Mutations in an antibody Fv designed against UPF0102 protein NE0719

The starting design was an antibody Fv that sat against a helix and neighbouring loops of UPF0102 protein NE0719, from Pseudomonadota. All structures and outcomes described here were computed, and none was measured in an experiment.

Target sequence: MSSAGNKGSDAEQCAAAFLQQQKLTLLEKNYRCRFGEIDLIMREDDTVVFVEVRMRSSDRFGGAAASITAAKQSRLIRTARHYLAGHEGDFPCRFDAVLISGNRENEIEWIRNAFDES

Starting design: VH: EVQLVESGGGLVQPGRSLRLSCAASGFTLSKYKMHWVRQAPGKGLEWVSGIRAKNDLAGYADSVKGRFIISRDNAKNSLHLQMNSLRVEDTALYYCAKQWSEKDSDRSYGTEGVFDVWGQGTTVTVSS VL: QSVLTQPPSVSGAPGQRVTISCTGSSSNSELEAGVHWYQQLPGTAPKLLIYDYTKRPSGVPDRFSGSKSGTSASLAITGLQAEDEADYYCQSIDLKRRRIVFGGGTRLTVL

The two are predicted to dock like this:
């Protein structure tokens, strides 16, 4: 349900602040429905941006930063569609990721279009 | 008592505009997702438009997109529907509907898109 | 065309049980987000009867019940009474189209 402990919550708050500095507007945090959960929902111009926040545990697993499993992608897409239904059904949207190294200076990697809605 | 009262309906010619209002009492309208649902004479229910509580993002049925504008007036605790370029097929009874609160119990996942309070409707007739 | 398919009419005698089906148009994508039921008595606004497939809001008699079975959802009314004569609508979220959708409605006649 909720993230375990303060590190997950701190990471999400840090990611939100970073994206707001990049001129995105925060619409909602921790949106939940029966299909899953989305960490951050932001707006950039006319686009709704669904953001997965991840804590970086090791850089040795290359690619992992951009690799969200197909199962997770499916859950994120369905959760996003649920969010948009009835109010924002025609808004363009995209799925980003924000990677945070939680133990030093908020090193933040922002990956735009981490995966496509299929 | 929680109540929604629609007004502003009437008889108009095709191509004209009309503005519907929905006055809310017994709750703060801006805290809830709100919707317009219409029903043509002798026909079923059709969702028209919705607006979110937190950020005023709005959605529209394909049949009205680009012609209708949903909005909220927090000072008057009211919902509105500006209907432009009206067509004969827009003739209907228009209901204001409140979406069930997302601040329900831990078991509230099932209330998204659920309309728990409806007004009695206001009639719009588009005829030449 | 309605995305959710309901029979146009059903009928029953007082005391009997009737069911009303609500079926999506494809692999149940229209039924995944919950199916809700409304009663519309003649000349009145719709009233919520059942939400999230099976749940009854406060004040709705337990002779109204809902269920989901694979490709459809159903509303059942037992102990049918004359005042149950009304139109009944199912409603859901169409995730594919990102729209709120209603079924076409079912007229219940009490014989």
């Amino acid at each position: 349900m909720s993230s375990a402990g303060n590190k997950g919550s701190d990471a999400e708050q840090c990611a939100a602040a970073f994206l707001q500095q990049q001129k995105l507007t925060l619409l909602e945090k921790n949106y939940r429905c029966r299909f899953g959960e989305i960490d951050l929902i932001m707006r950039e111009d006319d686009t709704v941006v669904f953001v997965e926040v991840r804590m970086r545990s090791s850089d040795r697993f290359g690619g992992a930063a951009a690799s969200i499993t197909a199962a997770k992608q499916s859950r994120l897409i369905r959760t996003a569609r649920h969010y948009l239904a009835g109010h924002e059904g025609d808004f363009p949207c995209r799925f980003d990721a924000v990677l945070i190294s939680g133990n030093r200076e908020n090193e933040i990697e922002w990956i735009r279009n981490a995966f496509d809605e299929s | 008592e929680v109540q929604l009262v629609e007004s502003g309906g009437g008889l108009v010619q095709p191509g004209r505009s009309l503005r519907l209002s929905c006055a809310a009492s017994g709750f703060t309208l801006s805290k809830y997702k709100m919707h317009w649902v219409r029903q043509a004479p002798g026909k079923g229910l059709e969702w028209v438009s919705g607006i979110r509580a937190k950020n005023d993002l709005a959605g529209y049925a394909d049949s009205v997109k680009g012609r209708f504008i949903i909005s909220r007036d927090n000072a008057k605790n009211s919902l509105h529907l500006q209907m432009n370029s009206l067509r004969v097929e827009d003739t209907a009874l228009y209901y204001c509907a409140k979406q069930w609160s997302e601040k329900d119990s831990d078991r509230s996942y099932g209330t998204e898109g659920v309309f728990d309070v409806w007004g009695q409707g206001t009639t719009v007739t588009v005829s030449s | 065309q309605s995305v959710l398919t309901q029979p146009p009419s059903v009928s029953g005698a007082p005391g009997q049980r009737v069911t009303i089906s609500c079926t999506g148009s494809s692999s149940n994508s229209e039924l995944e987000a919950g199916v809700h039921w409304y009663q519309q008595l003649p000349g009145t606004a719709p009233k919520l009867l059942i939400y999230d497939y099976t749940k009854r809001p406060s004040g709705v008699p337990d002779r109204f019940s809902g269920s989901k079975s694979g490709t459809s959802a159903s509303l059942a009314i037992t102990g049918l009474q004359a005042e149950d004569e009304a139109d009944y609508y199912c409603q859901s979220i169409d995730l594919k189209r990102r729209r709120i959708v209603f079924g076409g409605g079912t007229r219940l006649t009490v014989l």

Numbering is sequential along each chain and follows no antibody scheme. Binder residues are labelled heavy or light, and all others belong to the target.

The interface centred on the target loop from Ala85 to Phe91. In CDR-H2, heavy Ala58 and Gly59 formed backbone hydrogen bonds with the main chain of His87, while heavy Arg52 and Leu57 lay against Glu88. From CDR-L3, light Arg98 hydrogen-bonded to the backbone of the same loop, and light Arg99 joined heavy Lys65 in pairing with Asp90. A second patch, around Arg34, Phe35 and the helical residues Arg78, Arg81 and His82, met the light-chain loops and CDR-H3. Each variant was made from the working design, meaning the best one so far, and compared with it.

Heavy A58Y came out far behind in the prediction. The alanine had shared a backbone hydrogen bond with His87, and the tyrosine variant could not be placed reliably on the target. A large ring may not fit where the two main chains approach so closely, although no dependable structure was available to confirm this.

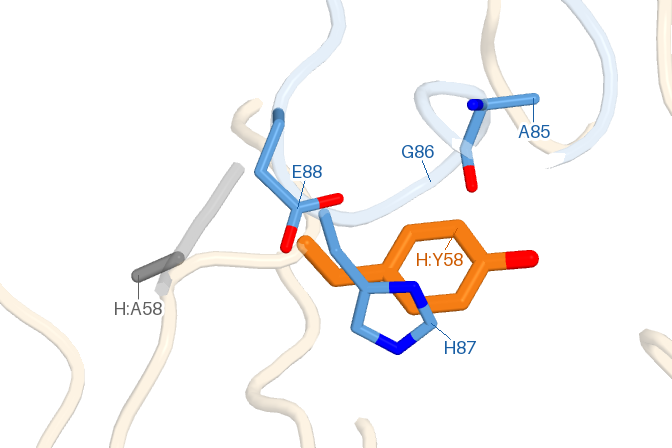
Heavy A58Y laid onto the earlier design's pose near target Ala85 to Glu88, with the old side chain in gray, the new one in orange and target residues in blue. Each close-up shows one of several predicted models, with close polar atoms joined by dashes; the text counts only contacts that most of the models share.

Light E32W/L95I/R99Y made the modelled interaction much weaker. Light Glu32 and Arg99 had formed salt bridges with Arg78 and Asp90, respectively, whereas their aromatic replacements only grazed Phe35 and Gly86. Light Ile95 still lay against Phe35 and His82. Lost charge pairing is a plausible cause, but the mutations were not tested separately.

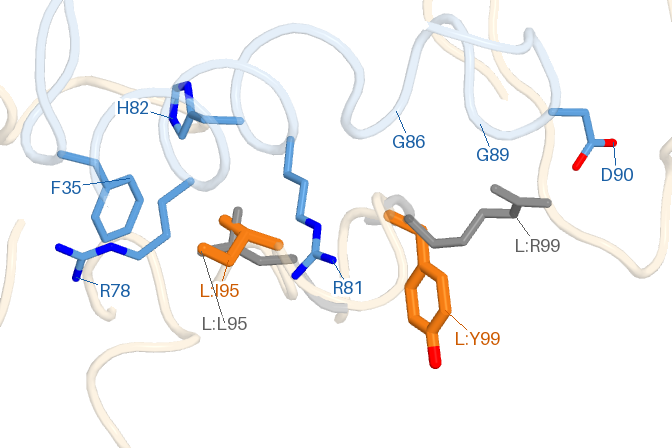
Light L95I/R99Y with target Phe35, Arg78, His82, Gly86 and Asp90.

With heavy R52S/L57H and light I100N, predicted affinity fell. Heavy Arg52 had paired with Glu28 and Glu88 and hydrogen-bonded to the Tyr83 backbone, and the short serine retained none of these bonds. Heavy His57 lost the leucine's packing against Leu27 and Phe91, while light Asn100 no longer rested on Gly86. Any of these losses could have contributed.

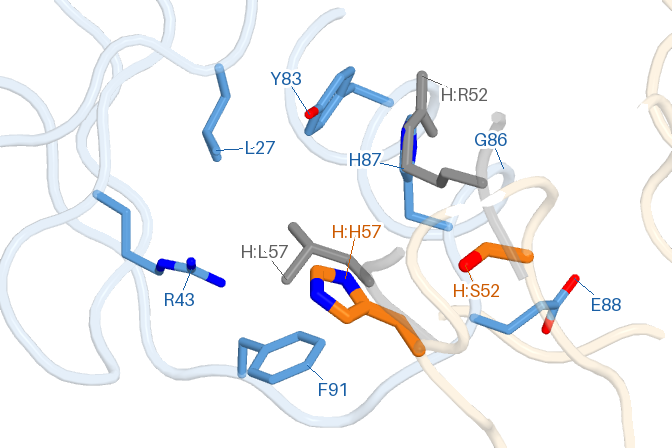
Heavy R52S/L57H with target Leu27, Tyr83, His87, Glu88 and Phe91.

Light G34Y was inferior by the score. The glycine had only brushed Arg34, and the tyrosine did little more with His82. Elsewhere, light Ala33 gained a backbone hydrogen bond to Arg34 and light Ile93 settled against Ala85, so the contacts did not explain the decline.

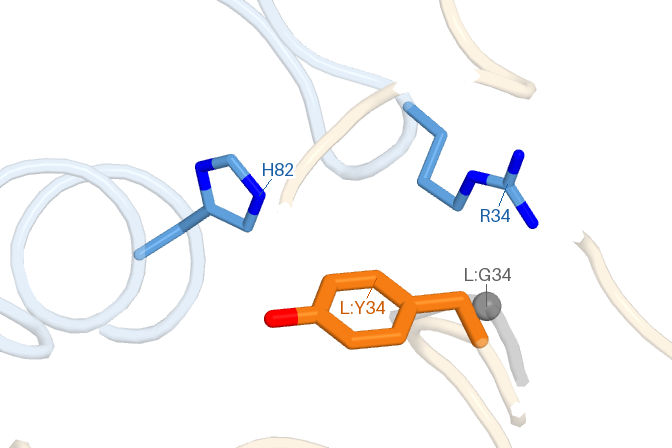
Light G34Y with target Arg34 and His82.

Heavy K54R with light Y53H/R99Y weakened the modelled interaction. Heavy Arg54 kept the lysine's charge but not its salt bridge to Glu28, and light His53, like the tyrosine before it, hardly reached Arg34. Light Tyr99 again gave up the pairing with Asp90. The missing salt bridges may account for the result, though their separate effects could not be resolved.

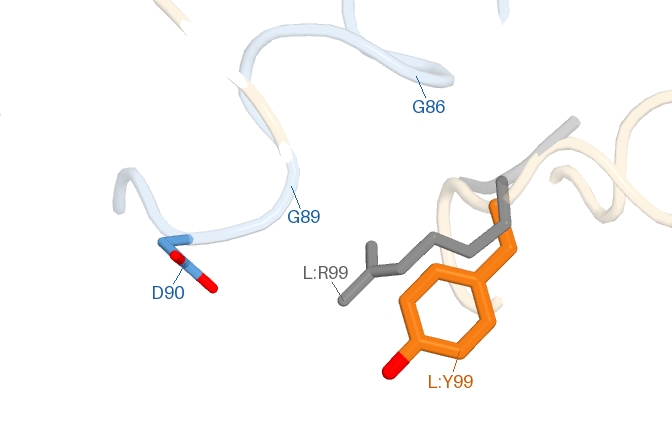
Light R99Y with target Gly86, Gly89 and Asp90.

Heavy K33Y left predicted affinity about the same and was not kept. Lysine and tyrosine both lay against His87, suggesting that either an aliphatic stem or an aromatic ring could supply this contact.

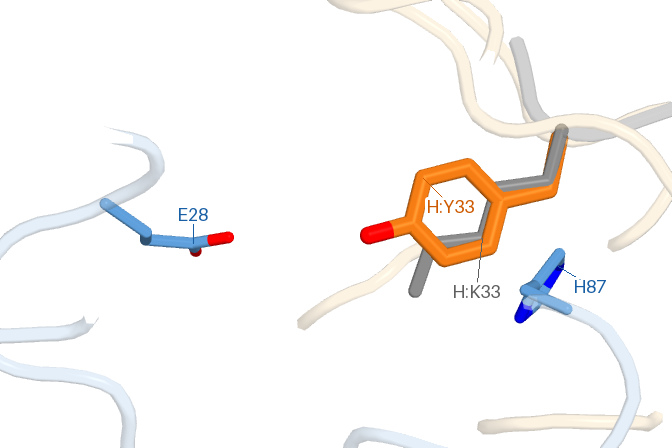
Heavy K33Y with target Glu28 and His87.

Heavy K54H came out level in the prediction and was also set aside. The salt bridge to Glu28 disappeared, as did the contact between heavy Asn55 and Leu27. This charge pair therefore seemed to contribute little, as is common for salt bridges exposed to water.

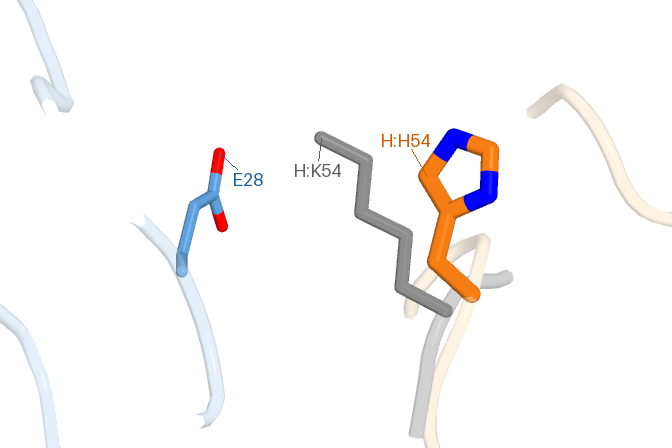
Heavy K54H with target Glu28.

Heavy G59S lowered predicted affinity. The serine preserved the main-chain bond with His87, packed against that residue and added hydrogen bonds to the backbone of Gly86 and His87, while heavy Asn55 left Leu27. These contacts offered no clear explanation. Glycine may better suit the local backbone shape, at a benefit that extra hydrogen bonds could not match.

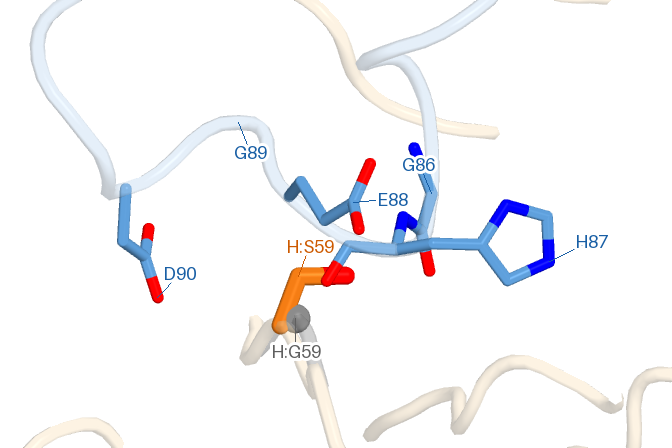
Heavy G59S with the target loop from Gly86 to Asp90.

Heavy E112T was about equal by the score and was not carried forward. Threonine rested against His82 as glutamate had, which implied that a negative charge was not required at this CDR-H3 position.

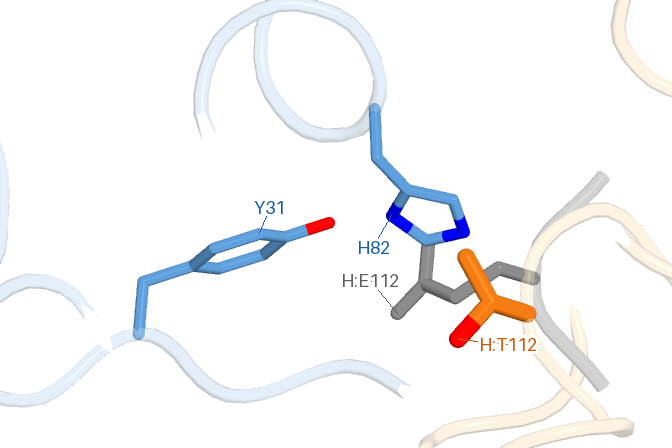
Heavy E112T with target Tyr31 and His82.

Light Y53H/I93L/L95P came out behind in the prediction. Light Leu93 packed more fully against His82 and Ala85, but light Pro95 held only Arg81, giving up Phe35 and His82, and light His53 had no stable contact. Light Ala33 also left Phe35, and light Arg98 lost its salt bridge to Glu117. Proline restricts the backbone and may have reshaped CDR-L3, although its effect was not isolated.

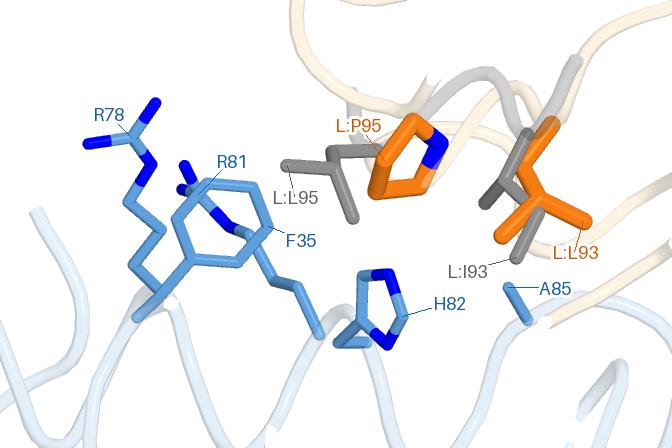
Light I93L/L95P with target Phe35, Arg81, His82 and Ala85.

With light I93S, the modelled interaction got weaker. The isoleucine had made only glancing contact with His82 and Ala85, and the serine merely brushed Ala85, while light Ala33 lost its packing against Phe35. A larger hydrophobic side chain here may support the neighbouring loops even when it makes little direct contact.

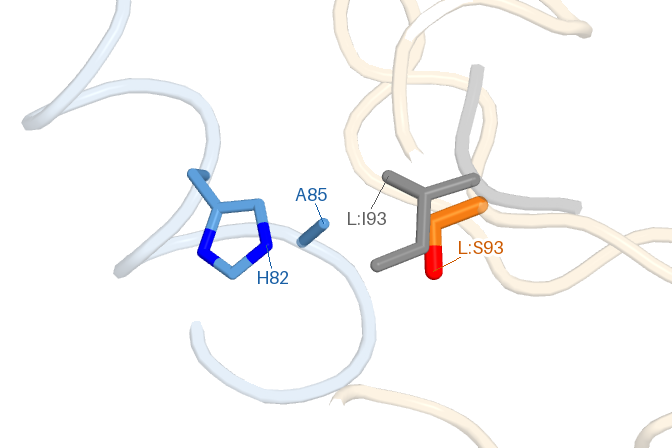
Light I93S with target His82 and Ala85.

With heavy L57F/E112D and light K96S, predicted affinity rose, and this variant replaced the start as the working design. Heavy Phe57 retained the leucine's contacts with Leu27, Glu88 and Phe91 and also reached Arg43, a setting that suits a ring able to lie against both nonpolar groups and arginine. Heavy Asp112 added a hydrogen bond to His82. Light Ser96 just touched Arg81, where the lysine had made no lasting contact. Broader packing and the new bond may both have helped, but no single mutation could be credited.

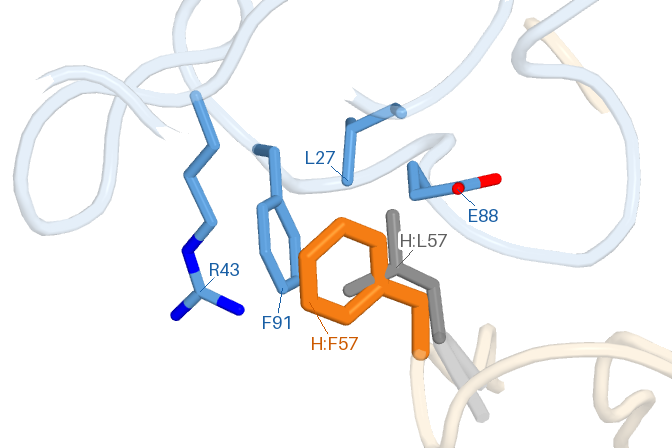
Heavy L57F with target Leu27, Arg43, Glu88 and Phe91.

Light R99K left the modelled interaction essentially unchanged, and the arginine was retained. Lysine preserved the salt bridge to Asp90. Taken with the tyrosine-containing variants, this suggested that positive charge mattered more here than the exact shape of the side chain.

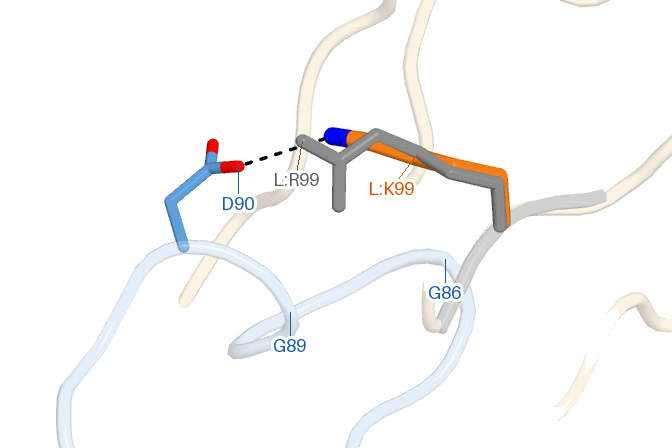
Light R99K with target Gly86, Gly89 and Asp90.

Heavy K33Y/R52G/F57L was inferior to the working design by the score. Heavy Gly52 lost the arginine's salt bridge to Glu88, its hydrogen bond to the Tyr83 backbone and most of its packing. Heavy Leu57 touched the same residues as the phenylalanine, and heavy Tyr33 gained a hydrogen bond to Glu28. Since heavy K33Y alone had been neutral, removal of the arginine was the likeliest cause, though the return to leucine may also have counted.

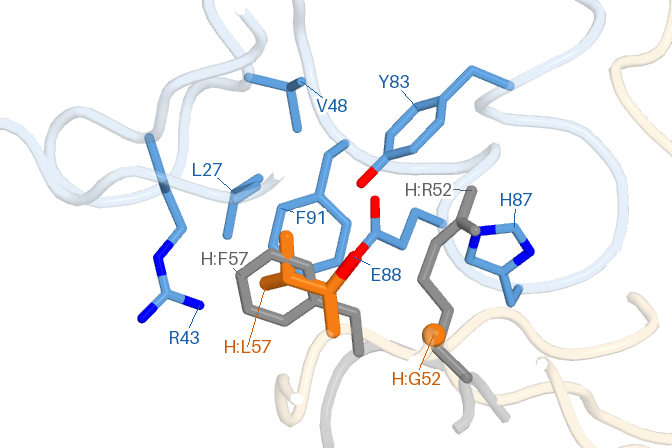
Heavy R52G/F57L with target Leu27, Arg43, Tyr83, His87, Glu88 and Phe91.

Heavy G113H came out ahead in the prediction and was carried into the working design. The glycine had made no consistent contact, whereas the histidine packed against His82 and Ala85 and hydrogen-bonded to their backbone. Light Ile93 also closed onto Ala85. The imidazole ring probably filled unused space at the end of the target helix, where backbone carbonyls are often free to accept hydrogen bonds.

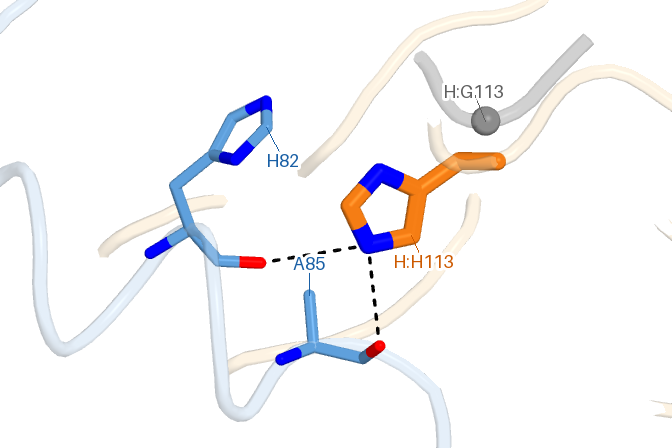
Heavy G113H with target His82 and Ala85.

With light A33L/G34W/R98T, predicted affinity fell sharply. Light Thr98 kept the main-chain bond with Gly86 and the contact with Leu84, but lost the arginine's hydrogen bonds to the Gly89 and Phe91 backbone and its salt bridge to Glu117. Light Arg99 also parted from Asp90, and light Glu32 from Phe35. A new backbone bond from light Leu33 to Arg34 and packing of light Trp34 against His82 did not compensate. Loss of the arginine's network probably mattered, but so might bulk at light position 34, where tyrosine alone had been unfavourable.

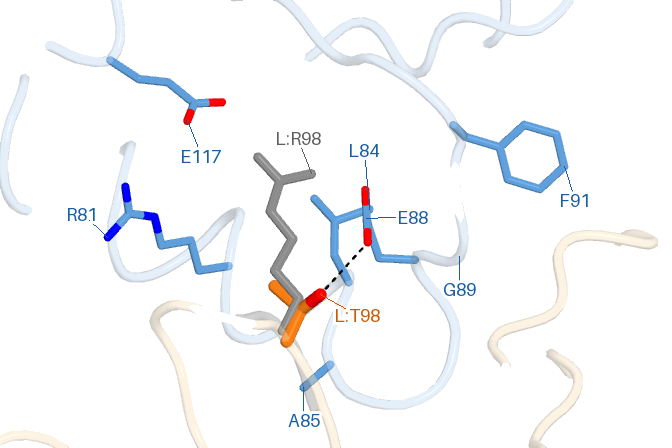
Light R98T with target Arg81, Leu84, Gly89, Phe91 and Glu117.

The best design overall carried heavy L57F/E112D/G113H and light K96S. It was superior to the starting design by the score, and its interface was predicted with moderate confidence. In this model, heavy Phe57 lay against Arg43, Val48, Glu88 and Phe91, while heavy Asp112 hydrogen-bonded to Tyr31 and still rested on His82.

Final design: VH: EVQLVESGGGLVQPGRSLRLSCAASGFTLSKYKMHWVRQAPGKGLEWVSGIRAKNDFAGYADSVKGRFIISRDNAKNSLHLQMNSLRVEDTALYYCAKQWSEKDSDRSYGTDHVFDVWGQGTTVTVSS VL: QSVLTQPPSVSGAPGQRVTISCTGSSSNSELEAGVHWYQQLPGTAPKLLIYDYTKRPSGVPDRFSGSKSGTSASLAITGLQAEDEADYYCQSIDLSRRRIVFGGGTRLTVL

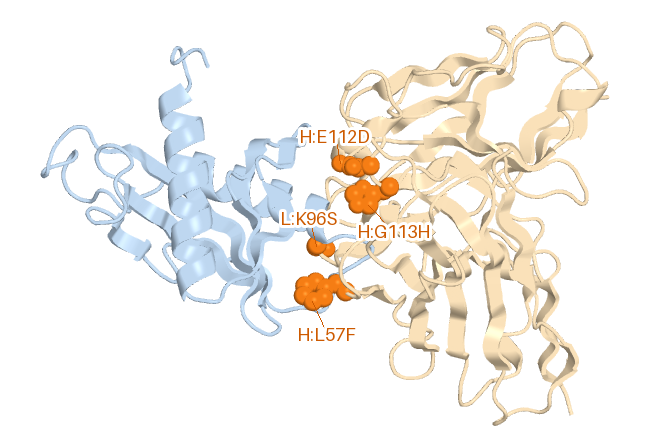
The whole final complex, with the target in pale blue, the binder in pale orange and side chains that differ from the start as orange spheres.

Overall, the predictions favoured a binder that gripped both the backbone and the acidic side chains of the Ala85 to Phe91 loop. That grip appeared to rest on arginines at heavy 52 and light 98, a positive residue at light 99 facing Asp90, and the small heavy Ala58 and Gly59 beside the His87 main chain. Around this core they favoured histidine at heavy 113 against the helix end, a large hydrophobic or aromatic residue at heavy 57, and aliphatic side chains at light 93 and 95, with light Glu32 paired to Arg78. Several of these preferences were inferred from combined mutations and remain tentative. Heavy positions 33, 54 and 112 tolerated the single substitutions tried. The predictions argued against enlarging heavy 58 or 59, placing a large ring at light 34, shrinking light 93 to serine, shortening either central arginine, or trading the light chain's salt bridges for aromatic bulk.